# Substitutions in a nanobody against a Bacillota multi-ubiquitin domain-containing protein

The target is a multi-ubiquitin domain-containing protein from Bacillota.

Target sequence: MEQNFKKVYVGVELEVSPEGKVRPVSITYVDGITYEVDRVRQVTRAHATKVVGTGIRYSIVVKGKDTFLFEDEGKWFVEGHAEN

Starting nanobody, numbered sequentially rather than by an antibody scheme: EVQLVESGGGVVQPGGSLRLSCAASGFTFSSYAMYWYRQAAGIERELIAAISPDGSTYYVDSVKGRFTISRDNSENTMYLQMNSLRAEDTGLYYCARIQGPGRPGRIIVNPFGSWGQGTLVTVSS

In silico complex, binder last:
Amino acid sequence: MEQNFKKVYVGVELEVSPEGKVRPVSITYVDGITYEVDRVRQVTRAHATKVVGTGIRYSIVVKGKDTFLFEDEGKWFVEGHAEN
Amino acid sequence: EVQLVESGGGVVQPGGSLRLSCAASGFTFSSYAMYWYRQAAGIERELIAAISPDGSTYYVDSVKGRFTISRDNSENTMYLQMNSLRAEDTGLYYCARIQGPGRPGRIIVNPFGSWGQGTLVTVSS
Repeated sequence: MEQNFKKVYVGVELEVSPEGKVRPVSITYVDGITYEVDRVRQVTRAHATKVVGTGIRYSIVVKGKDTFLFEDEGKWFVEGHAEN
Repeated sequence: EVQLVESGGGVVQPGGSLRLSCAASGFTFSSYAMYWYRQAAGIERELIAAISPDGSTYYVDSVKGRFTISRDNSENTMYLQMNSLRAEDTGLYYCARIQGPGRPGRIIVNPFGSWGQGTLVTVSS
């Protein structure tokens, strides 16, 4: 049921190289809790994601679990479940 | 008291240029990553560029190659040089600082931050 997730916007800390490459190193939720990104497995452009737009999907490991982090035009978000 | 004052906005034709300034006071400017955001009418505020304390830069795709962020730590001022302006660049432009001191090569993008009053940029034919 692909229609049942929502965007949950998060803060991110980025490592930025002098060439402008970025790597997400932590994510922070609205409650202020920060989770370190243990590993970035894969980076995928928007045409290969379920999120409509021009964004990027990062396949990351957080607390030993695989998850997705999305970026679209400077807004960073994860998938959340619909509250219904 | 932390203060950030944006200036340099105005009306410009498509293809034109503007240079925005953000004058900072009340904190050790050189220790903080600094940010430019913009907000068009009816749209959420969006990050467009950031600069780390040591000068590493980050741009969203829509402004890469057209906008240049820079800082002068001796004058406590950040700049945004905007070239090749388009109608979709119209909006209020805000500078921002992160809550705590940054690290070299690091920026933090936080959708929950506080903003100044902004400077208006209008691009119209």

All structures and effects below come from computational prediction, and none has been confirmed by experiment.

## 1. G105I

In the starting design, the first template, G105 of CDR3 forms a backbone hydrogen bond with target V16. G105I is predicted to impair binding and is not kept. The variant cannot be placed reliably on the target. The position may need glycine's small size or conformational freedom.

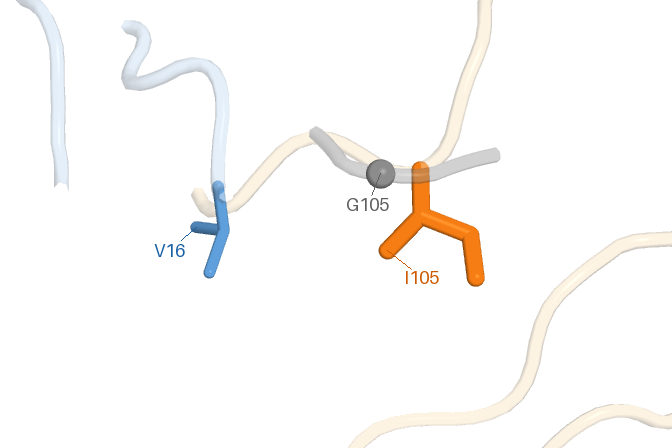
G105I beside target V16, with the old residue in gray, the new one in orange and the target in blue. The close-ups each come from a single predicted structure, whose polar contacts are dashed; the text follows the consensus of the predictions, so the two can differ.

## 2. Y58M/G105L/R106H

Y58 in CDR2 rests against target L14 and V22, G105 bonds to target V16, and R106 lies along target E13 and E15, forming a salt bridge with E13. Together the substitutions are predicted to impair binding severely, so the template stands. No dependable pose emerges. Losing an aromatic ring and a positive charge may compound the loss of glycine.

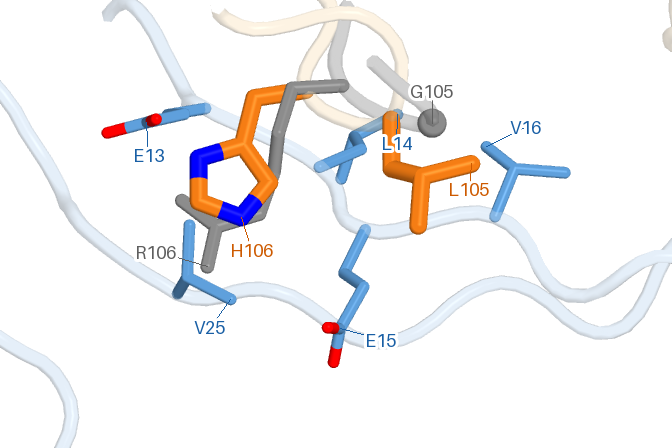
R106H and G105L with target E13, L14, E15, V16 and V25.

## 3. I107Y

I107 in CDR3 pairs its backbone with target L14 and packs against target L14 and V16. Tyrosine here is predicted to impair binding, and isoleucine stays. The new contacts are uncertain, but this aliphatic patch plausibly suits the particular size and shape of isoleucine.

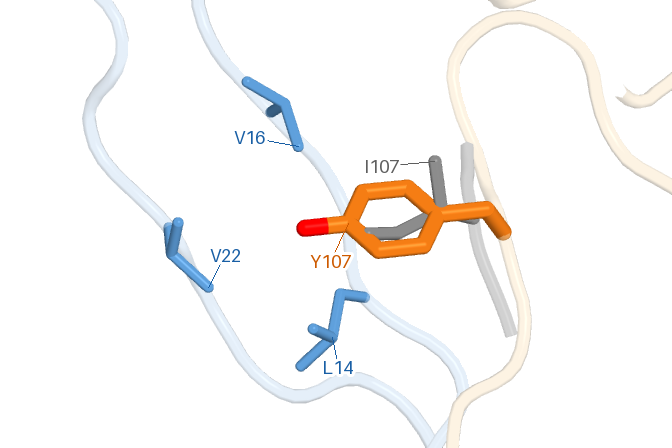
I107Y near target L14, V16 and V22.

## 4. T57Y/R106N/I107Y

T57 in CDR2 only grazes target V16 and G20, whereas R106 pairs with the charge of target E13 and I107 covers target L14 and V16. The combination is predicted to impair binding greatly and is dropped. Its pose is unresolved. Since it fares worse than I107Y alone, T57Y, R106N or both probably add to the cost.

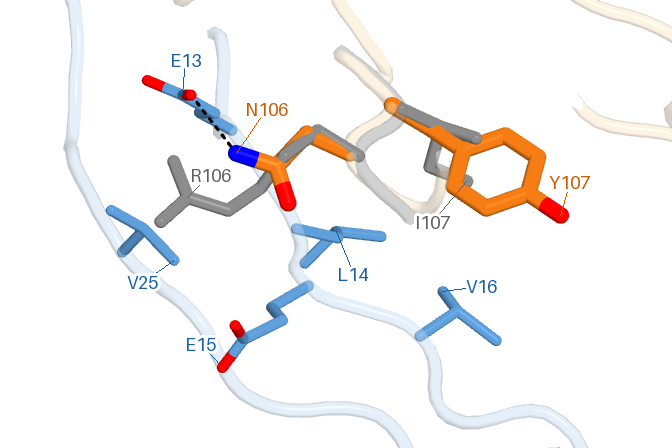
R106N and I107Y with target E13 to V16 and V25.

## 5. I107E/I108N/F112L

These CDR3 residues all supply nonpolar contact: I107 with target L14 and V16, I108 with target E13, and F112 with target Y29 and V30. A large impairment of binding is predicted, leaving the template unchanged. The variant has no credible placement. A carboxylate facing the hydrophobic patch is a likely liability, although its effect is not isolated.

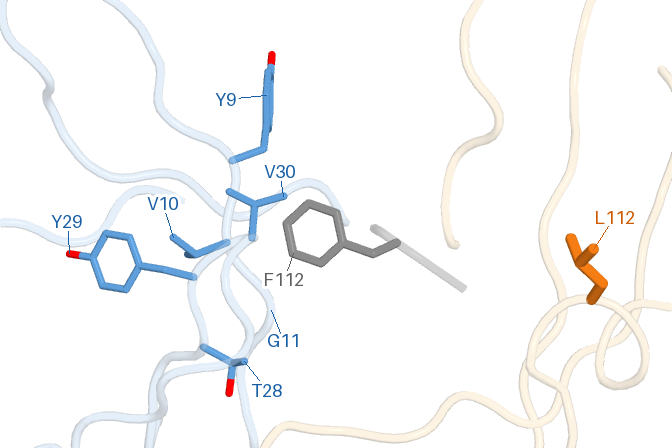
F112L, overlaid on the template's pose, with target Y9 to G11 and T28 to V30.

## 6. Y58G/G105V/N110L

Y58 covers target L14 and V22, G105 bonds to target V16, and N110 in CDR3 brushes target G11. This set is predicted to impair binding and is discarded. With the pose in doubt, removal of the ring and replacement of G105 are both plausible causes, and the role of N110L is unknown.

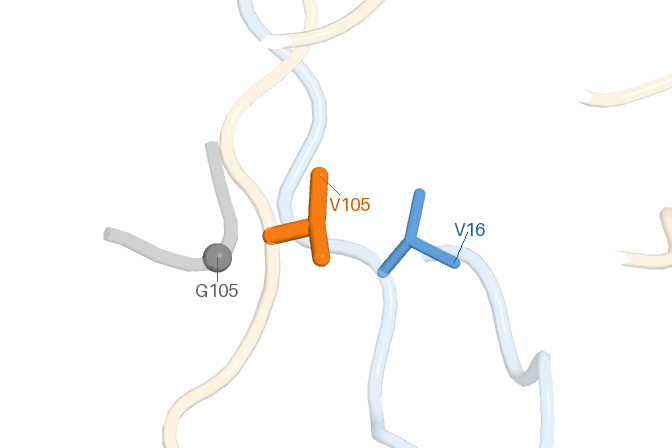
G105V next to target V16.

## 7. R106H/N110D/F112R

R106 makes the salt bridge to target E13, N110 sits at the edge of target G11, and F112 lies on target Y29 and V30. Replacing them is predicted to impair binding, and the template is retained. The new contacts cannot be assigned. Mostly neutral histidine would weaken the charge pair, and arginine may suit the nonpolar surface poorly.

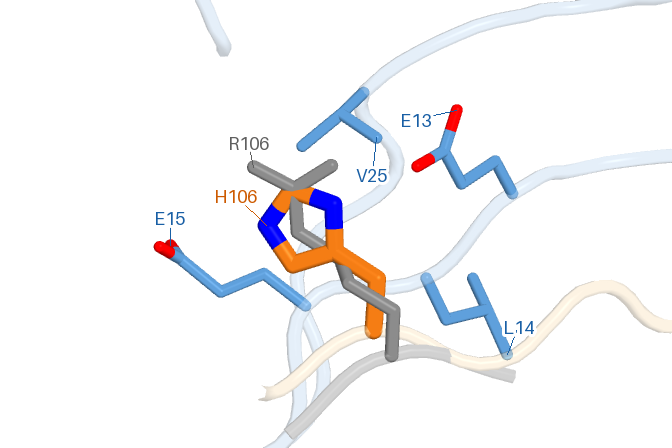
R106H with target E13, L14, E15 and V25.

## 8. S56V/T57F/G105A/I107P

In CDR2, S56 lightly contacts target V16 and S17, and T57 skims target V16 and G20. G105 and I107 pair with the target backbone at V16 and L14. The substitutions are predicted to impair binding sharply, and none is adopted. No trustworthy pose results. Proline lacks an amide hydrogen and could disrupt the strand pairing, though the other changes may contribute.

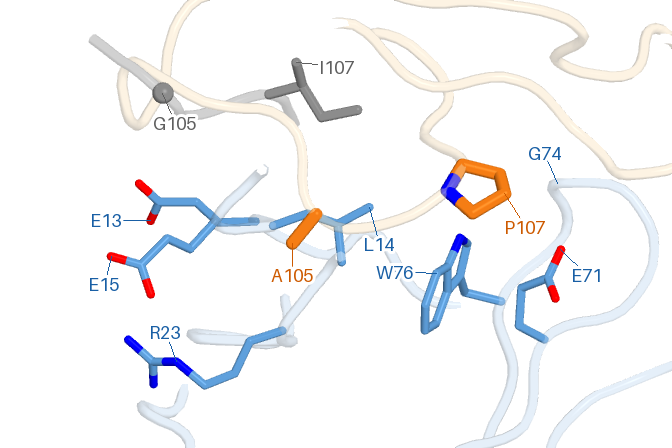
I107P and G105A, overlaid on the template's pose, with target residues including E13, L14, E15 and W76.

## 9. P101F/I107V/P111Y

Within CDR3, P101 has no lasting target contact, I107 meets target L14 and V16, and P111 touches target V10. Binding is predicted to be impaired, so the template holds. The placement is too uncertain to show why. Valine offers less packing surface, and replacing the prolines may reshape the loop.

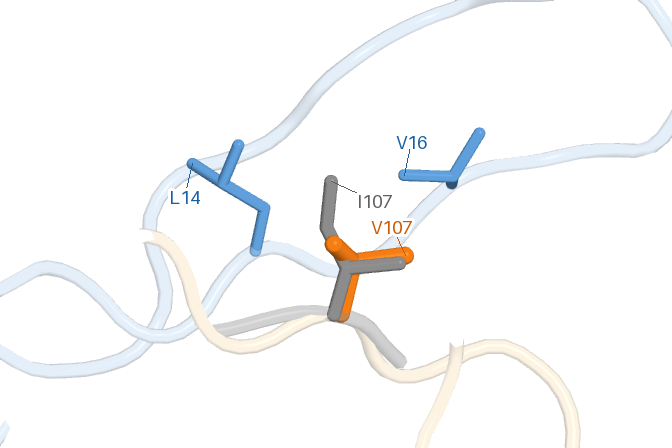
I107V beside target L14 and V16.

## 10. Y58S

The ring of Y58 lies against target L14 and V22. On its own, Y58S is predicted to impair binding, and tyrosine remains. Although the variant's pose is unreliable, the result suggests that this patch needs a broad aromatic side chain, consistent with the trials containing Y58M and Y58G.

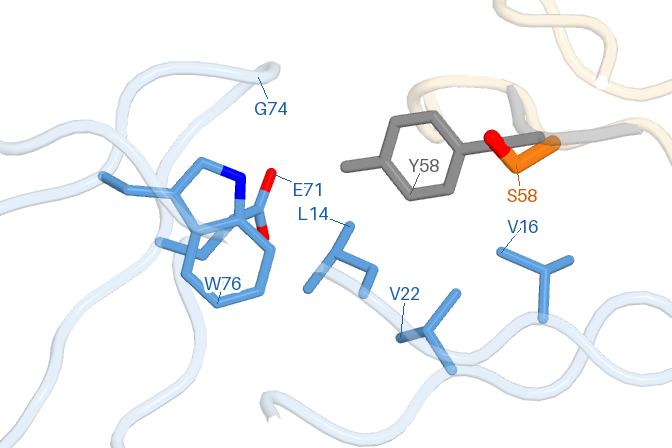
Y58S, overlaid on the template's pose, with target L14, V16, V22, E71, G74 and W76.

## 11. S56N

S56 makes only glancing contact with target V16 and S17. S56N is predicted to improve binding greatly, and the variant becomes the template.

N56 hydrogen bonds to the backbone of target V16 and packs against target V16, S17 and P18. Asparagine reaches farther than serine while remaining polar, which probably lets it close a gap and satisfy an exposed backbone group near the end of the target strand.

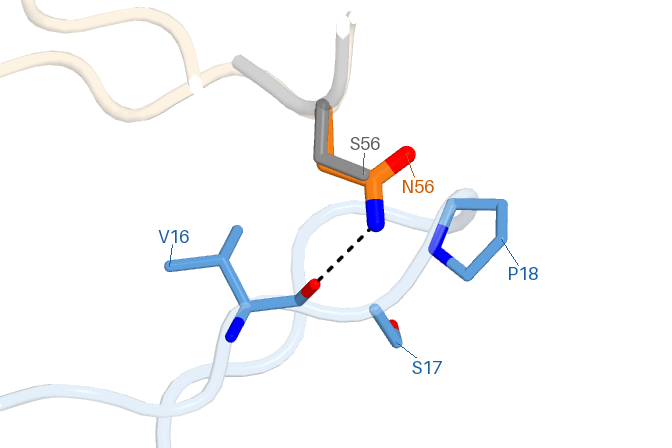
S56N with target V16, S17 and P18.

## 12. T57V/Y58R/I107V/F112L

In the new template, T57 grazes target V16 and G20, and Y58 contacts target L14, V22 and W76. I107 meets target L14 and V16, and F112 touches target V30. These changes are predicted to impair binding severely, so the S56N template stays. No settled pose is found. Putting a charge in place of the Y58 ring while shrinking other nonpolar side chains may erode the hydrophobic contact.

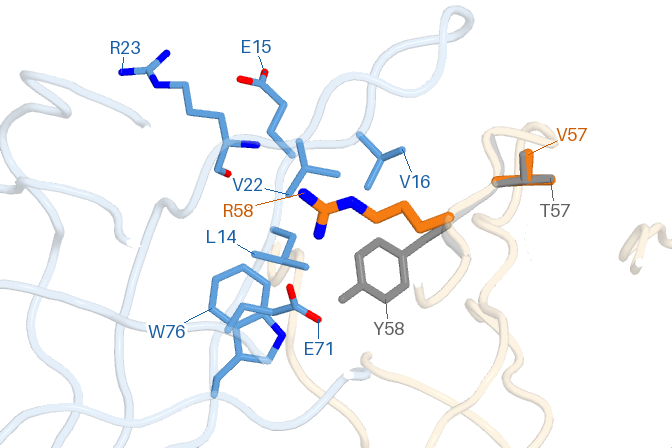
Y58R and T57V, overlaid on the template's pose, with target residues including L14, V16, V22 and W76.

## 13. I108S/V109L/N110M

I108 leans on target E13, and N110 scarcely reaches target G11. Between them, V109 pairs its backbone with target V12 and packs against target V12 and W76. The set is predicted to improve binding, and all three substitutions join the template.

S108 hydrogen bonds to target E13, L109 keeps the valine's contacts and adds target L14, and M110 lies against target G11 and T28. Elsewhere, the backbone of framework D61 gains a hydrogen bond to target E73, while I107 no longer packs against target L14. A polar partner for the glutamate and longer nonpolar side chains could each help, but their shares cannot be separated.

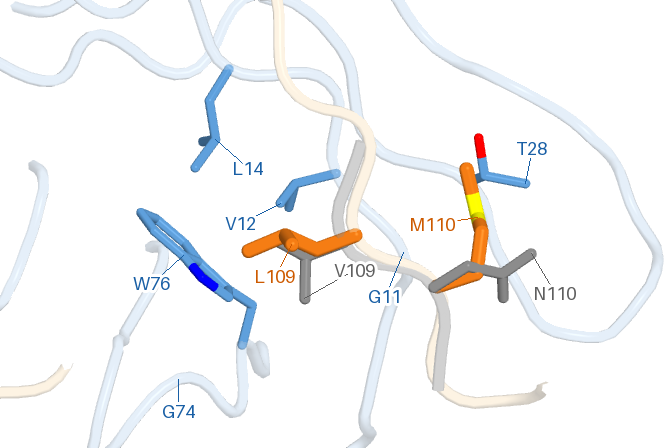
V109L and N110M with target G11, V12, L14, T28, G74 and W76.

## 14. A33G

A33 in CDR1 makes no persistent contact with the target. A33G is predicted to leave binding essentially unchanged and is not carried forward. G33 also stays clear of the target, which probably explains the neutral result. In the framework, E44 gains a salt bridge with target K75, while K64 approaches the like-charged target R45.

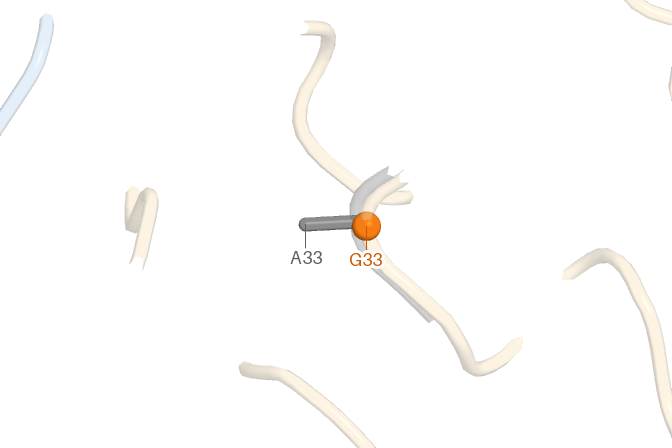
A33G, with no target residue near enough to draw.

## 15. L109W

L109 bonds to the backbone of target V12 and sits among target V12, L14 and W76. Tryptophan is predicted to impair binding strongly, so leucine is kept.

W109 preserves those contacts and adds a hydrogen bond to the backbone of target G74. However, Y58 loses a hydrogen bond to target W76, and D61 loses its backbone bond to target E73. The site appears to accommodate valine or leucine, whereas the bulky indole may displace neighboring parts of the interface.

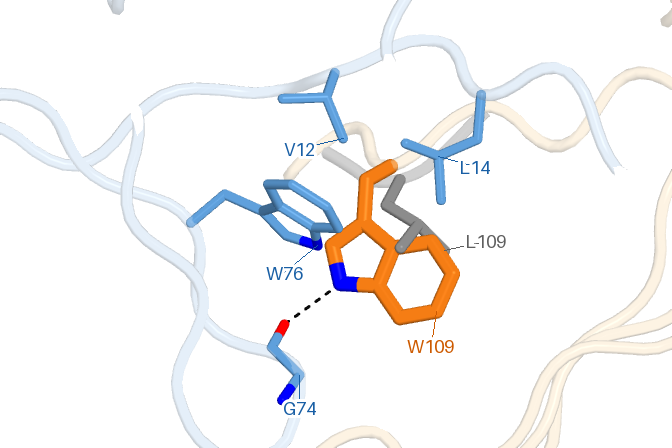
L109W with target V12, L14, G74 and W76.

## 16. A33G/I98R/P104R/P111G

A33 and the CDR3 residues I98 and P104 have no stable target contacts, while P111 rests on target V10. This combination is predicted to improve binding and becomes the template.

R98 only just reaches target E13, and G33, R104 and G111 make no sustained contact, so the contacts do not explain the gain. Added positive charge might complement target E13 and E15, or removing the prolines might relax the loop. A33G was neutral alone, which suggests that the CDR3 changes are involved without singling one out.

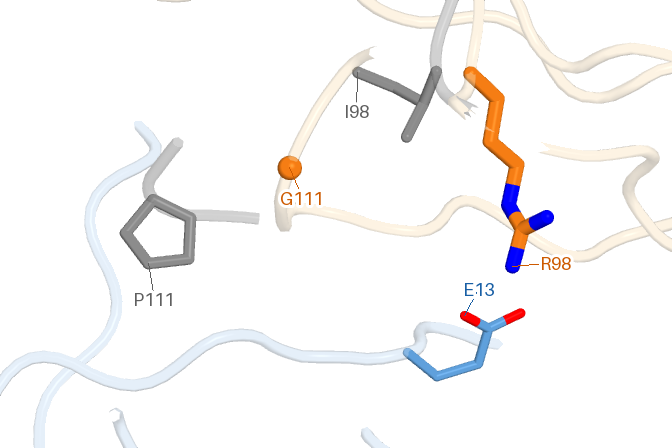
P111G and I98R with target E13, the previous binder overlaid on the new pose.

## The final design and what the target favors

The best design is that of trial 16, which carries A33G/S56N/I98R/P104R/I108S/V109L/N110M/P111G. It is predicted to bind far better than the starting nanobody, and its interface is modelled with confidence.

Final sequence: EVQLVESGGGVVQPGGSLRLSCAASGFTFSSYGMYWYRQAAGIERELIAAISPDGNTYYVDSVKGRFTISRDNSENTMYLQMNSLRAEDTGLYYCARRQGPGRRGRISLMGFGSWGQGTLVTVSS

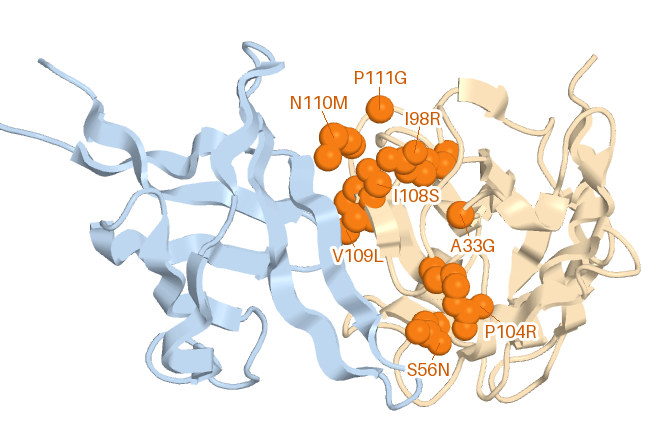
The final complex, with the target in pale blue, the binder in pale orange and side chains that differ from the start as orange spheres.

The predictions favor a CDR3 that runs alongside the target strand, with binder G105, I107 and L109 pairing backbone to backbone with target V16, L14 and V12. Glycine is preferred at 105, isoleucine at 107 and a medium aliphatic side chain at 109. L109 is favored as part of a group with a small polar residue at 108, facing target E13, and methionine at 110, reaching target T28. R106 ends up packed against target E13, E15 and V25 without its original salt bridge. It was never replaced alone, so the case for arginine is tentative.

In CDR2, the predictions favor asparagine at 56, the only substitution to give a gain by itself. They also favor tyrosine at 58, which covers target L14, V22 and W76 and hydrogen bonds to target E71 and W76. The framework adds contacts that no trial tested by substitution: E44 and D61 form salt bridges with target K75 and R45 respectively, and V60, D61 and S62 engage target E73.

The changes to avoid, on these predictions, are a bulky residue at 105, a large aromatic at 107 or 109, and loss of the ring at 58. Proline or glutamate at 107 and replacements of F112 also appear unfavorable, though that evidence comes only from combined substitutions.